# Reading the interface between a minibinder and a bacterial glycosyl transferase

The target, a bacterial glycosyl transferase: MYLRSNPLLYFFGFMQNFCTLFNSFYLSRGLAMYYSLLKQTTDFHLYIFAFDDACHEILLRLRLSNATVISLPEFETPELLAVKTNRTQGEYCWTCTSSTVWHCIHSYNLDHCTYVDADLLFFSDPKVLTDEMGENSVLITSHRYSQEYDQSELSGIYCVQFVTFKNTEAGLKVLDWWRRACLDWCFNRFENGKFGDQKYLDDWTTRFEEVHVLKHLGGGVAPWNSKDYTYKCNEGTVWVSGCESTKLPLVFYHFHDFRYCENRSFRFTAEQYFLPKEVINFIYIPYVKAIQNAEYQIRIIDKKAVFHENPLLLKWIKVSLTRHIHFLITGSYKNYFRQSKF

The starting minibinder, 92 residues long: SVGHVSDDEFKLLVKQLMIDFGLTEDEAKKLVRRVIKFFRKLWREGVTAQEIKDIVDALRGLAKNEEQMIALRRWMNTFMGNFFRDPNNMSN

Predicted structure:
Amino acid sequence: MYLRSNPLLYFFGFMQNFCTLFNSFYLSRGLAMYYSLLKQTTDFHLYIFAFDDACHEILLRLRLSNATVISLPEFETPELLAVKTNRTQGEYCWTCTSSTVWHCIHSYNLDHCTYVDADLLFFSDPKVLTDEMGENSVLITSHRYSQEYDQSELSGIYCVQFVTFKNTEAGLKVLDWWRRACLDWCFNRFENGKFGDQKYLDDWTTRFEEVHVLKHLGGGVAPWNSKDYTYKCNEGTVWVSGCESTKLPLVFYHFHDFRYCENRSFRFTAEQYFLPKEVINFIYIPYVKAIQNAEYQIRIIDKKAVFHENPLLLKWIKVSLTRHIHFLITGSYKNYFRQSKF
Amino acid sequence: SVGHVSDDEFKLLVKQLMIDFGLTEDEAKKLVRRVIKFFRKLWREGVTAQEIKDIVDALRGLAKNEEQMIALRRWMNTFMGNFFRDPNNMSN
Repeated sequence: MYLRSNPLLYFFGFMQNFCTLFNSFYLSRGLAMYYSLLKQTTDFHLYIFAFDDACHEILLRLRLSNATVISLPEFETPELLAVKTNRTQGEYCWTCTSSTVWHCIHSYNLDHCTYVDADLLFFSDPKVLTDEMGENSVLITSHRYSQEYDQSELSGIYCVQFVTFKNTEAGLKVLDWWRRACLDWCFNRFENGKFGDQKYLDDWTTRFEEVHVLKHLGGGVAPWNSKDYTYKCNEGTVWVSGCESTKLPLVFYHFHDFRYCENRSFRFTAEQYFLPKEVINFIYIPYVKAIQNAEYQIRIIDKKAVFHENPLLLKWIKVSLTRHIHFLITGSYKNYFRQSKF
Repeated sequence: SVGHVSDDEFKLLVKQLMIDFGLTEDEAKKLVRRVIKFFRKLWREGVTAQEIKDIVDALRGLAKNEEQMIALRRWMNTFMGNFFRDPNNMSN
């Protein structure tokens, strides 16, 4: 019998509560992220919303410590089901992000919950990030776009990668607003100043009270900003610094658009992003190892697991030609690495 | 949905061409429509080698210096992201 529904057992003052969602296509990445948390801290709990039956079954059989696996039938409300059929799988996952946090806070009587993307990896204990909130009730993170990568007009100023809500009147006001907005409209396109679940955050610092924007440089390093920083690895810790000489431990990196390619290659990220050598060596190589370990654990349960993100070969010719035309125009055909090099 | 750019995405693509490359509104609209038509044709029925050369030359010809080449890369990535959405993408 799990005791997670007893609030007294979870109120020790130091428990970090996270939630995440993913389906079987992202299972290796979500699992790698989970193992990275387990490596960095023992004072956490991760609520994993399994977005298909295969994902749910494998996660249950893995018997993960410090985690609760939640099925779609346990989670989905009539309001979510009413919009599900009119949204793509990705759009529905974005629609659900705010509702997973809402579900966790109310079903488990949590004093806070942090949503984390499945394609993060933690390099040090994230407690320092939520500690920065002080008395504030909501934590959000800026993309911190390099100038040439700036997509804030389209995709938003803030990235839905690591978002904390405290169970306070102020925190729940923001969360409920976001939940209702995403039910109303959450699509993978720019329309009427909206984009997915993410562009809604743009005015939160003026619309709501107690919204804190993360300042810690080690939280939210990503392909669209990584070239702006300096990195050193010392005694197993990755240190990051900006214009100032002050260095901070890397806390998490967002492995956006990492792909398994059919020809036994990884695409580390989208072709427009320059990845410094130190980012490849200190951040991506560890991620590949974490991914390979996650693949191994999954294959113990499902020997024939396939991790290709785009298994439909019939469209490959058009995709390849489209990418070659893109390369001919811009010359940005990079970030591919053969799996055998790792 | 592959092959669609919303009205607001179209306006943003036009605005970027005007700001970064000095095109008039009419020139920018024509170019965006031309690029959309080209990729729709490619995916529906294919395109000729000459059609590829013509669109590549038109777009590369916008960038006269390194700053404009950076702007062209940004514009192309914006266009590609809007026009070629992956319906299974879960990452922001």

The site had three main parts. A largely hydrophobic target helix, from Lys318 to Thr330, lay against binder helices 2, 3 and 4. A more polar surface, around target Glu148 to Leu154 and Asn188 to Asn192, met helices 1 and 4 and nearby loops. The binder's C-terminal tail reached into a pocket lined by target Trp94, Asp119 and Asp197.

Nothing here was measured: every structure and every outcome is a computed prediction.

## The helical face and the tail

The first mutant was Met76Leu/Ser91Asn. In helix 4, Met76 had rested against target His326, Ile329 and Thr330, while Ser91 in the tail had hydrogen-bonded to target Asp119 and His254. Per the model, the pair probably lowered affinity. Leu76 no longer reached Thr330, and Asn91 touched Asp119 without the serine's hydrogen bonds. Either loss could have been responsible.

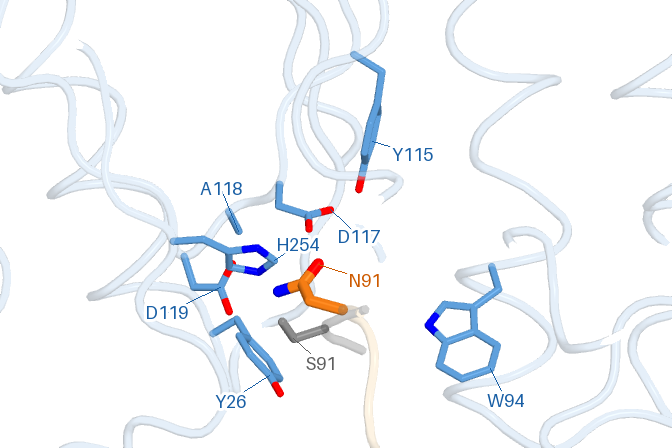
Ser91Asn near target Asp119 and His254, with the old side chain in gray, the new one in orange and target residues in blue. Dashes in these pictures mark polar contacts in a single prediction; a bond that most other predictions lack is treated as absent in the text.

Phe38Ser/Arg73Met changed a helix 2 ring that lay on target Ile325 and a helix 4 arginine that bonded to the backbone of target Thr330. Judged against the starting design, its predicted hold was looser. Ser38 found no stable partner, Met73 touched target Gln272 instead, and binder Phe39 and Trp43 also lost contacts. Both swaps plausibly weakened the grip on the target helix.

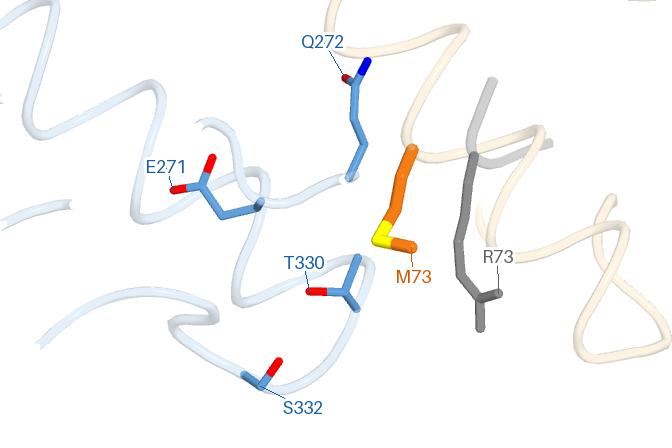
Arg73Met with target Gln272 and Thr330.

Next came Arg60Phe/Met90Trp. Arg60, in helix 3, had bonded to the backbone of target Leu328 and touched Ile329. Met90, in the tail, had nestled among target Leu21, Phe22, Tyr26 and Cys93. Predicted affinity went sharply down. Phe60 stayed against the target helix, but its ring could not supply the hydrogen bond. Trp90 exchanged target Leu21 and Phe22 for Asn23 and Gln89, and lost a backbone bond to target Trp94. A rigid indole may have fitted poorly where methionine could bend, though the swaps were not tested separately.

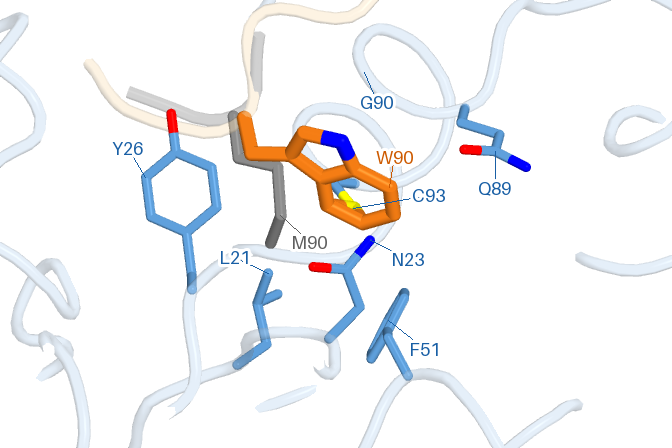
Met90Trp among target Leu21, Asn23, Tyr26, Gln89 and Cys93.

Asn92His altered the tip of the tail, which had hydrogen-bonded to target Trp94, Asp197 and Gln198. In the prediction, it likely made a tighter binder than the start. His92 settled against target Trp94, Tyr115 and Val160, bonding to Asp117, Asp197 and the Val160 backbone. The backbone of binder Ser91 also gained a bond to target Trp94. A compact ring with polar nitrogens seemed well suited to a pocket both aromatic and acidic. This mutant became the best design so far.

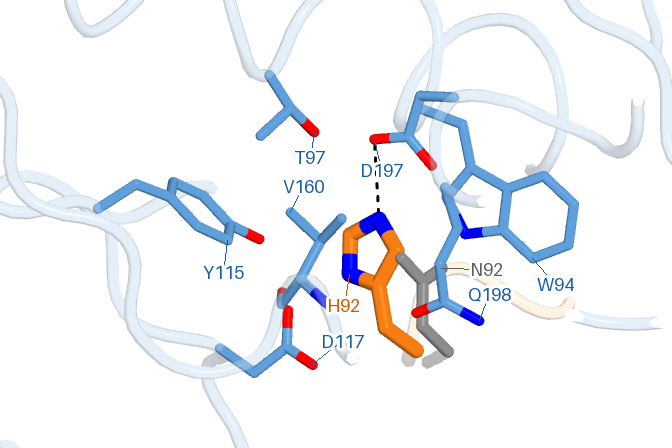
Asn92His with target Trp94, Tyr115, Asp117, Val160 and Asp197.

## Helices 1 and 4 along the polar surface

Ile19Arg replaced a helix 1 residue that had no lasting contact with the target. According to the model, it probably left affinity about the same, and it was not kept. Arg19 formed a salt bridge with target Glu153, and binder Gln16 bonded to the same glutamate. Exposed salt bridges often barely repay the cost of displacing water, which may explain the result.

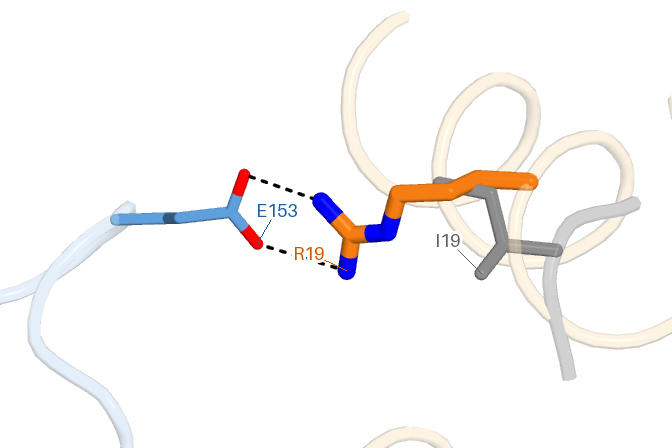
Ile19Arg beside target Glu153.

Asp8Leu changed a helix 1 residue that had touched target Phe190 and Glu191 and bonded to the backbone of Asn192. Compared with the best design so far, the modelled grip was looser. Leu8 lay against target Glu153, Leu154 and Phe190, while binder Ser6 and Glu9 lost their bonds to the Phe190 backbone. The aspartate had probably helped align this end of the binder with the target loop, a job leucine could not do.

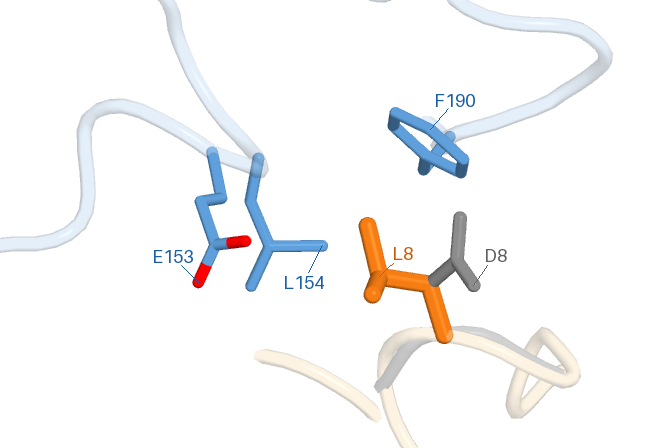
Asp8Leu near target Glu153, Leu154 and Phe190, with the old binder laid onto the new pose.

Lys15Arg/Arg73Lys exchanged one positive side chain for another at both sites. Lys15 had paired with target Glu153, and Arg73 had bonded to the target Thr330 backbone. Predicted affinity stayed flat, so neither swap was retained. Arg15 preserved the salt bridge, while Lys73 touched Thr330 without the hydrogen bond. Keeping the charges and similar reach may have been enough.

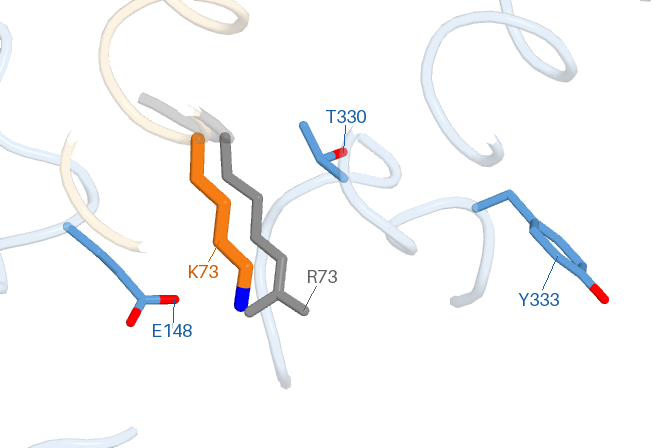
Arg73Lys with target Glu148, Thr330 and Tyr333.

Ser6Thr/Asn82Ile changed a serine just before helix 1, bonded to the target Phe190 backbone, and a helix 4 asparagine that only grazed target Leu154. The pair was predicted to make a tighter binder. Thr6 kept the hydrogen bond and added contact with target Arg189, while Ile82 sat against Leu154. Binder Arg73 also gained a salt bridge to target Glu148. Extra nonpolar contact was a plausible cause, although neither swap could be credited alone. Both joined His92 in the best design so far.

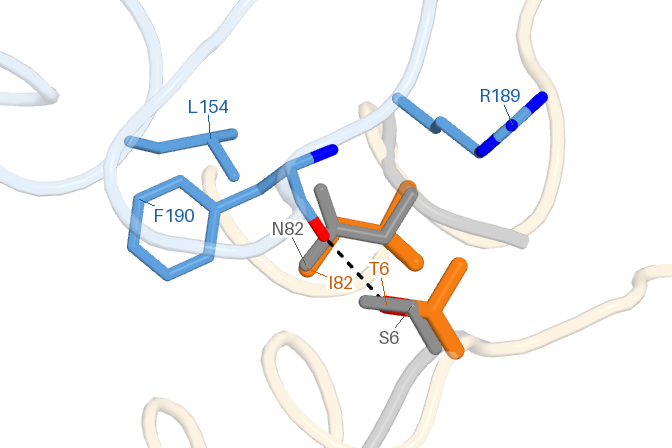
Ser6Thr/Asn82Ile with target Leu154, Arg189 and Phe190.

In Val56Leu/Arg74Tyr, the helix 3 valine had touched target Leu328 and Ile329, and the helix 4 arginine had lain along target Glu148 and Asp150. The model suggested no real change in affinity, and the mutant was set aside. Leu56 kept the same partners. Tyr74 bonded to target Gln151 and the Tyr149 backbone, but binder Trp43 and Met69 lost contacts elsewhere, so gains and losses may have cancelled.

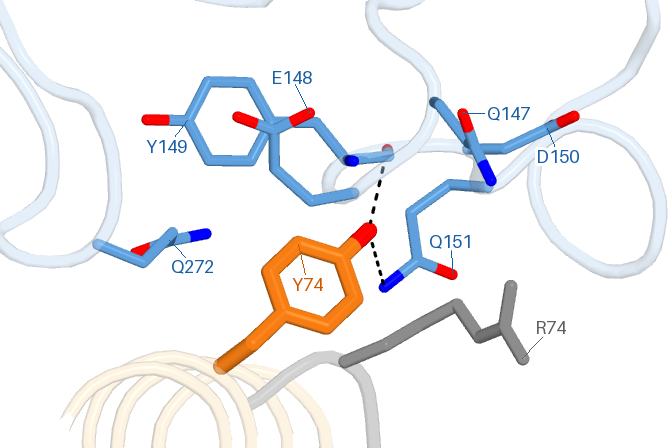
Arg74Tyr among target Glu148, Tyr149, Asp150, Gln151 and Gln272.

## Helix 2 and the tail loop

Trp43Met/Pro87Asp replaced a helix 2 tryptophan that touched target Lys315, Lys318 and Val319 and bonded to Thr322, along with a tail proline that met target Thr88 and Gly90. Against the best design so far, the predicted hold was neither firmer nor looser, and the swaps were dropped. Met43 kept only Lys318, while Asp87 still met Thr88 and Gly90. Both positions retained backbone hydrogen bonding, which perhaps made their side chains less important.

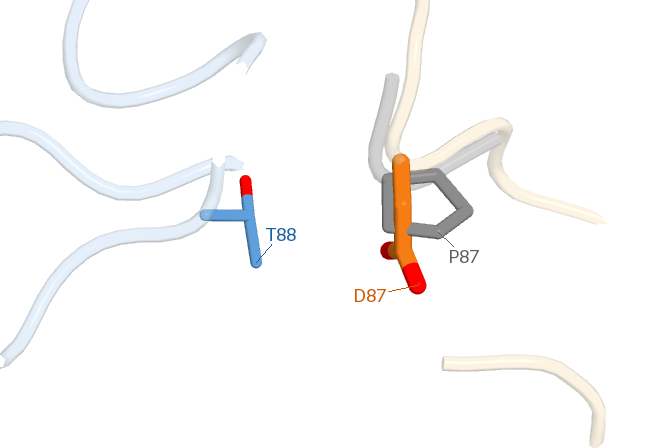
Pro87Asp beside target Thr88.

Phe38Arg/His92Tyr changed the ring on target Ile325 and the histidine bonded to target Asp117, Asp197 and Val160. Computed affinity went down. Arg38, like serine before it, made no steady contact, and Tyr92 touched only target Trp94. Tyrosine may have been too long to reproduce the histidine's bonds, though losing Phe38 could also have mattered.

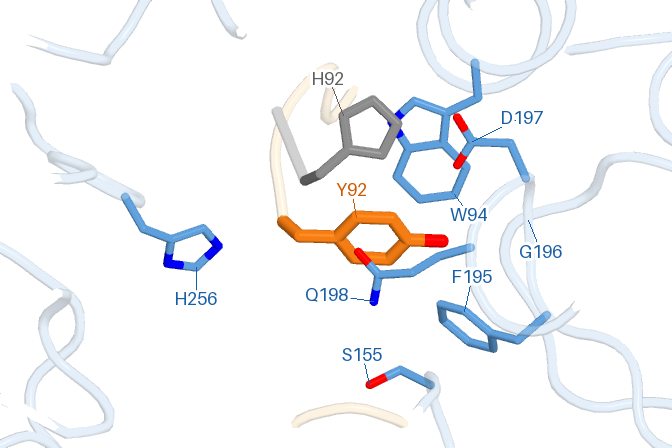
His92Tyr with target Trp94, Asp197, Gln198 and His256.

## Helix 4 and its neighbours

In Asn77Asp/Arg85Trp, the helix 4 asparagine had met target Gln151 and Gln272, and the loop arginine had leaned on target Asn188 and Arg189. The mutant was predicted to bind neither more tightly nor more loosely, and was not carried forward. Asp77 bonded to target His326 and Trp85 touched target Thr88, Glu91 and Asn188. Binder Arg73 lost its salt bridge to target Glu148, possibly offsetting the new contacts.

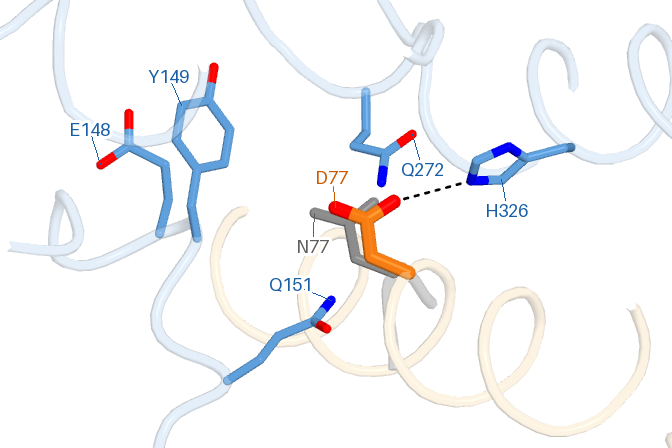
Asn77Asp with target Gln151, Gln272 and His326.

Ile19Arg/Gly81Asn altered positions in helices 1 and 4, neither of which had a steady target partner. Per the model, the pair probably boosted affinity, and both swaps entered the best design so far. Arg19 again paired with target Glu153, while Asn81 and binder Thr78 bonded to target Gln151. Since Ile19Arg alone had made little difference, Asn81 was the likelier contributor. That earlier test used a different background, however, and the swaps may have worked together.

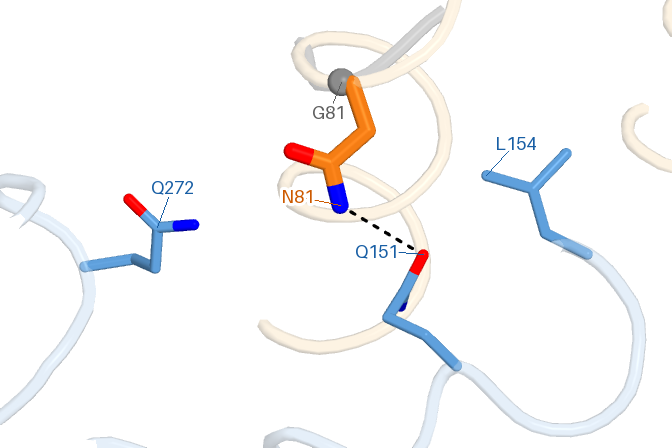
Gly81Asn near target Gln151, Leu154 and Gln272.

## The tail pocket and helices 1 and 2

Arg19Thr/His92Ile replaced the arginine paired with target Glu153 and the histidine bonded to the target pocket's aspartates. Judged against the best design so far, its modelled hold was looser. Thr19 had no stable contact. Ile92 touched target Trp94 and Gln198 and made a backbone bond to His256, but left Asp117 and Asp197 behind. As with tyrosine, losing the histidine's polar network was a likely cost, here mixed with the loss of the salt bridge.

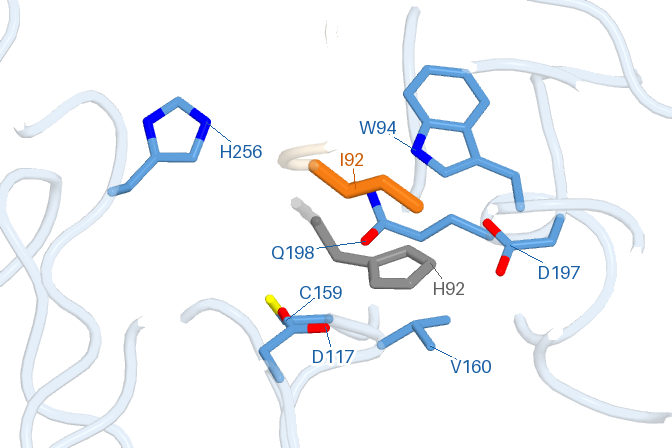
His92Ile among target Trp94, Asp117, Asp197, Gln198 and His256.

Leu42Ile/Met90Lys changed a helix 2 leucine resting on target Leu321 and the methionine among target Leu21, Phe22, Tyr26 and Cys93. Predicted affinity was flat, and the swaps were not kept. Ile42 only brushed the target helix. Lys90 lost Leu21 and Phe22 but kept Tyr26, Cys93 and the backbone bond to target Trp94. Its slim, flexible chain may have mimicked methionine better than tryptophan had.

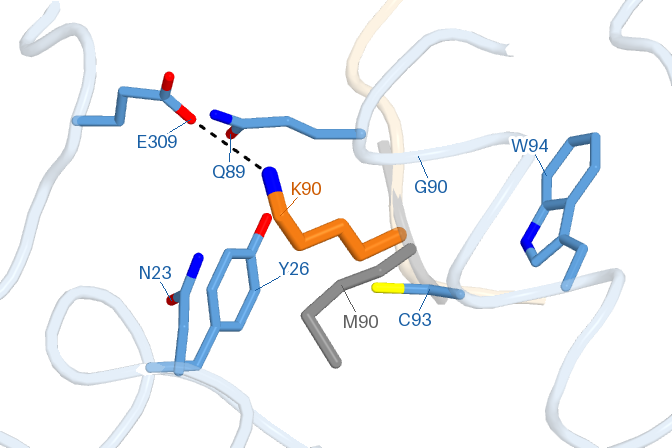
Met90Lys with target Tyr26, Cys93 and Trp94.

## The whole interface

The best design overall carried Ser6Thr/Ile19Arg/Gly81Asn/Asn82Ile/Asn92His. It was predicted to bind far better than the start, with a confidently modelled interface.

Its sequence: SVGHVTDDEFKLLVKQLMRDFGLTEDEAKKLVRRVIKFFRKLWREGVTAQEIKDIVDALRGLAKNEEQMIALRRWMNTFMNIFFRDPNNMSH

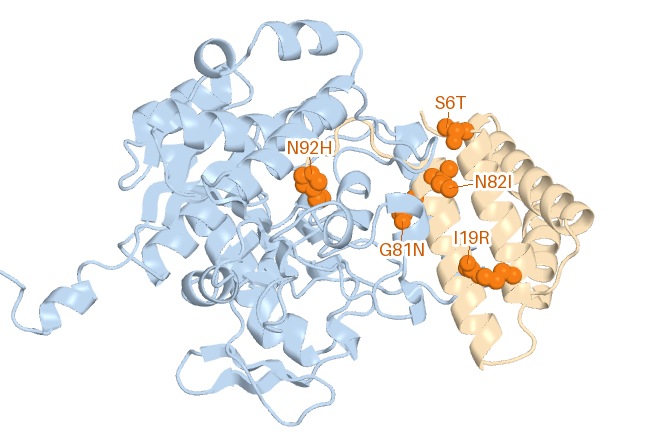
The final complex, with the target in pale blue, the binder in pale orange and side chains that differ from the start as orange spheres.

The predictions most clearly favored histidine at binder position 92, where it could lie against target Trp94 and bond to Asp117 and Asp197. Asparagine did less well, as did double mutants carrying tyrosine or isoleucine there. Paired swaps also pointed, less directly, to a small serine at binder position 91 and a flexible chain at 90.

On the polar surface, the predictions favored binder Asp8 against the target loop, Thr6 together with Ile82 for added packing, and Asn81 together with Arg19 to engage target Gln151 and Glu153. Along the target helix, they favored keeping hydrophobic Phe38 and Met76 on the binder, with Arg60 bonding to the target backbone and a positive side chain at 73, although this evidence too came from pairs.

Binder positions 42, 43, 56, 74, 77, 85 and 87 tolerated the swaps tried without a predicted gain. The changes to avoid were leucine at 8 and, with the blame less certain, polar residues at 38, bulky aromatics at 60 and 90, and swaps that stripped the tail's tip of its side-chain hydrogen bonds.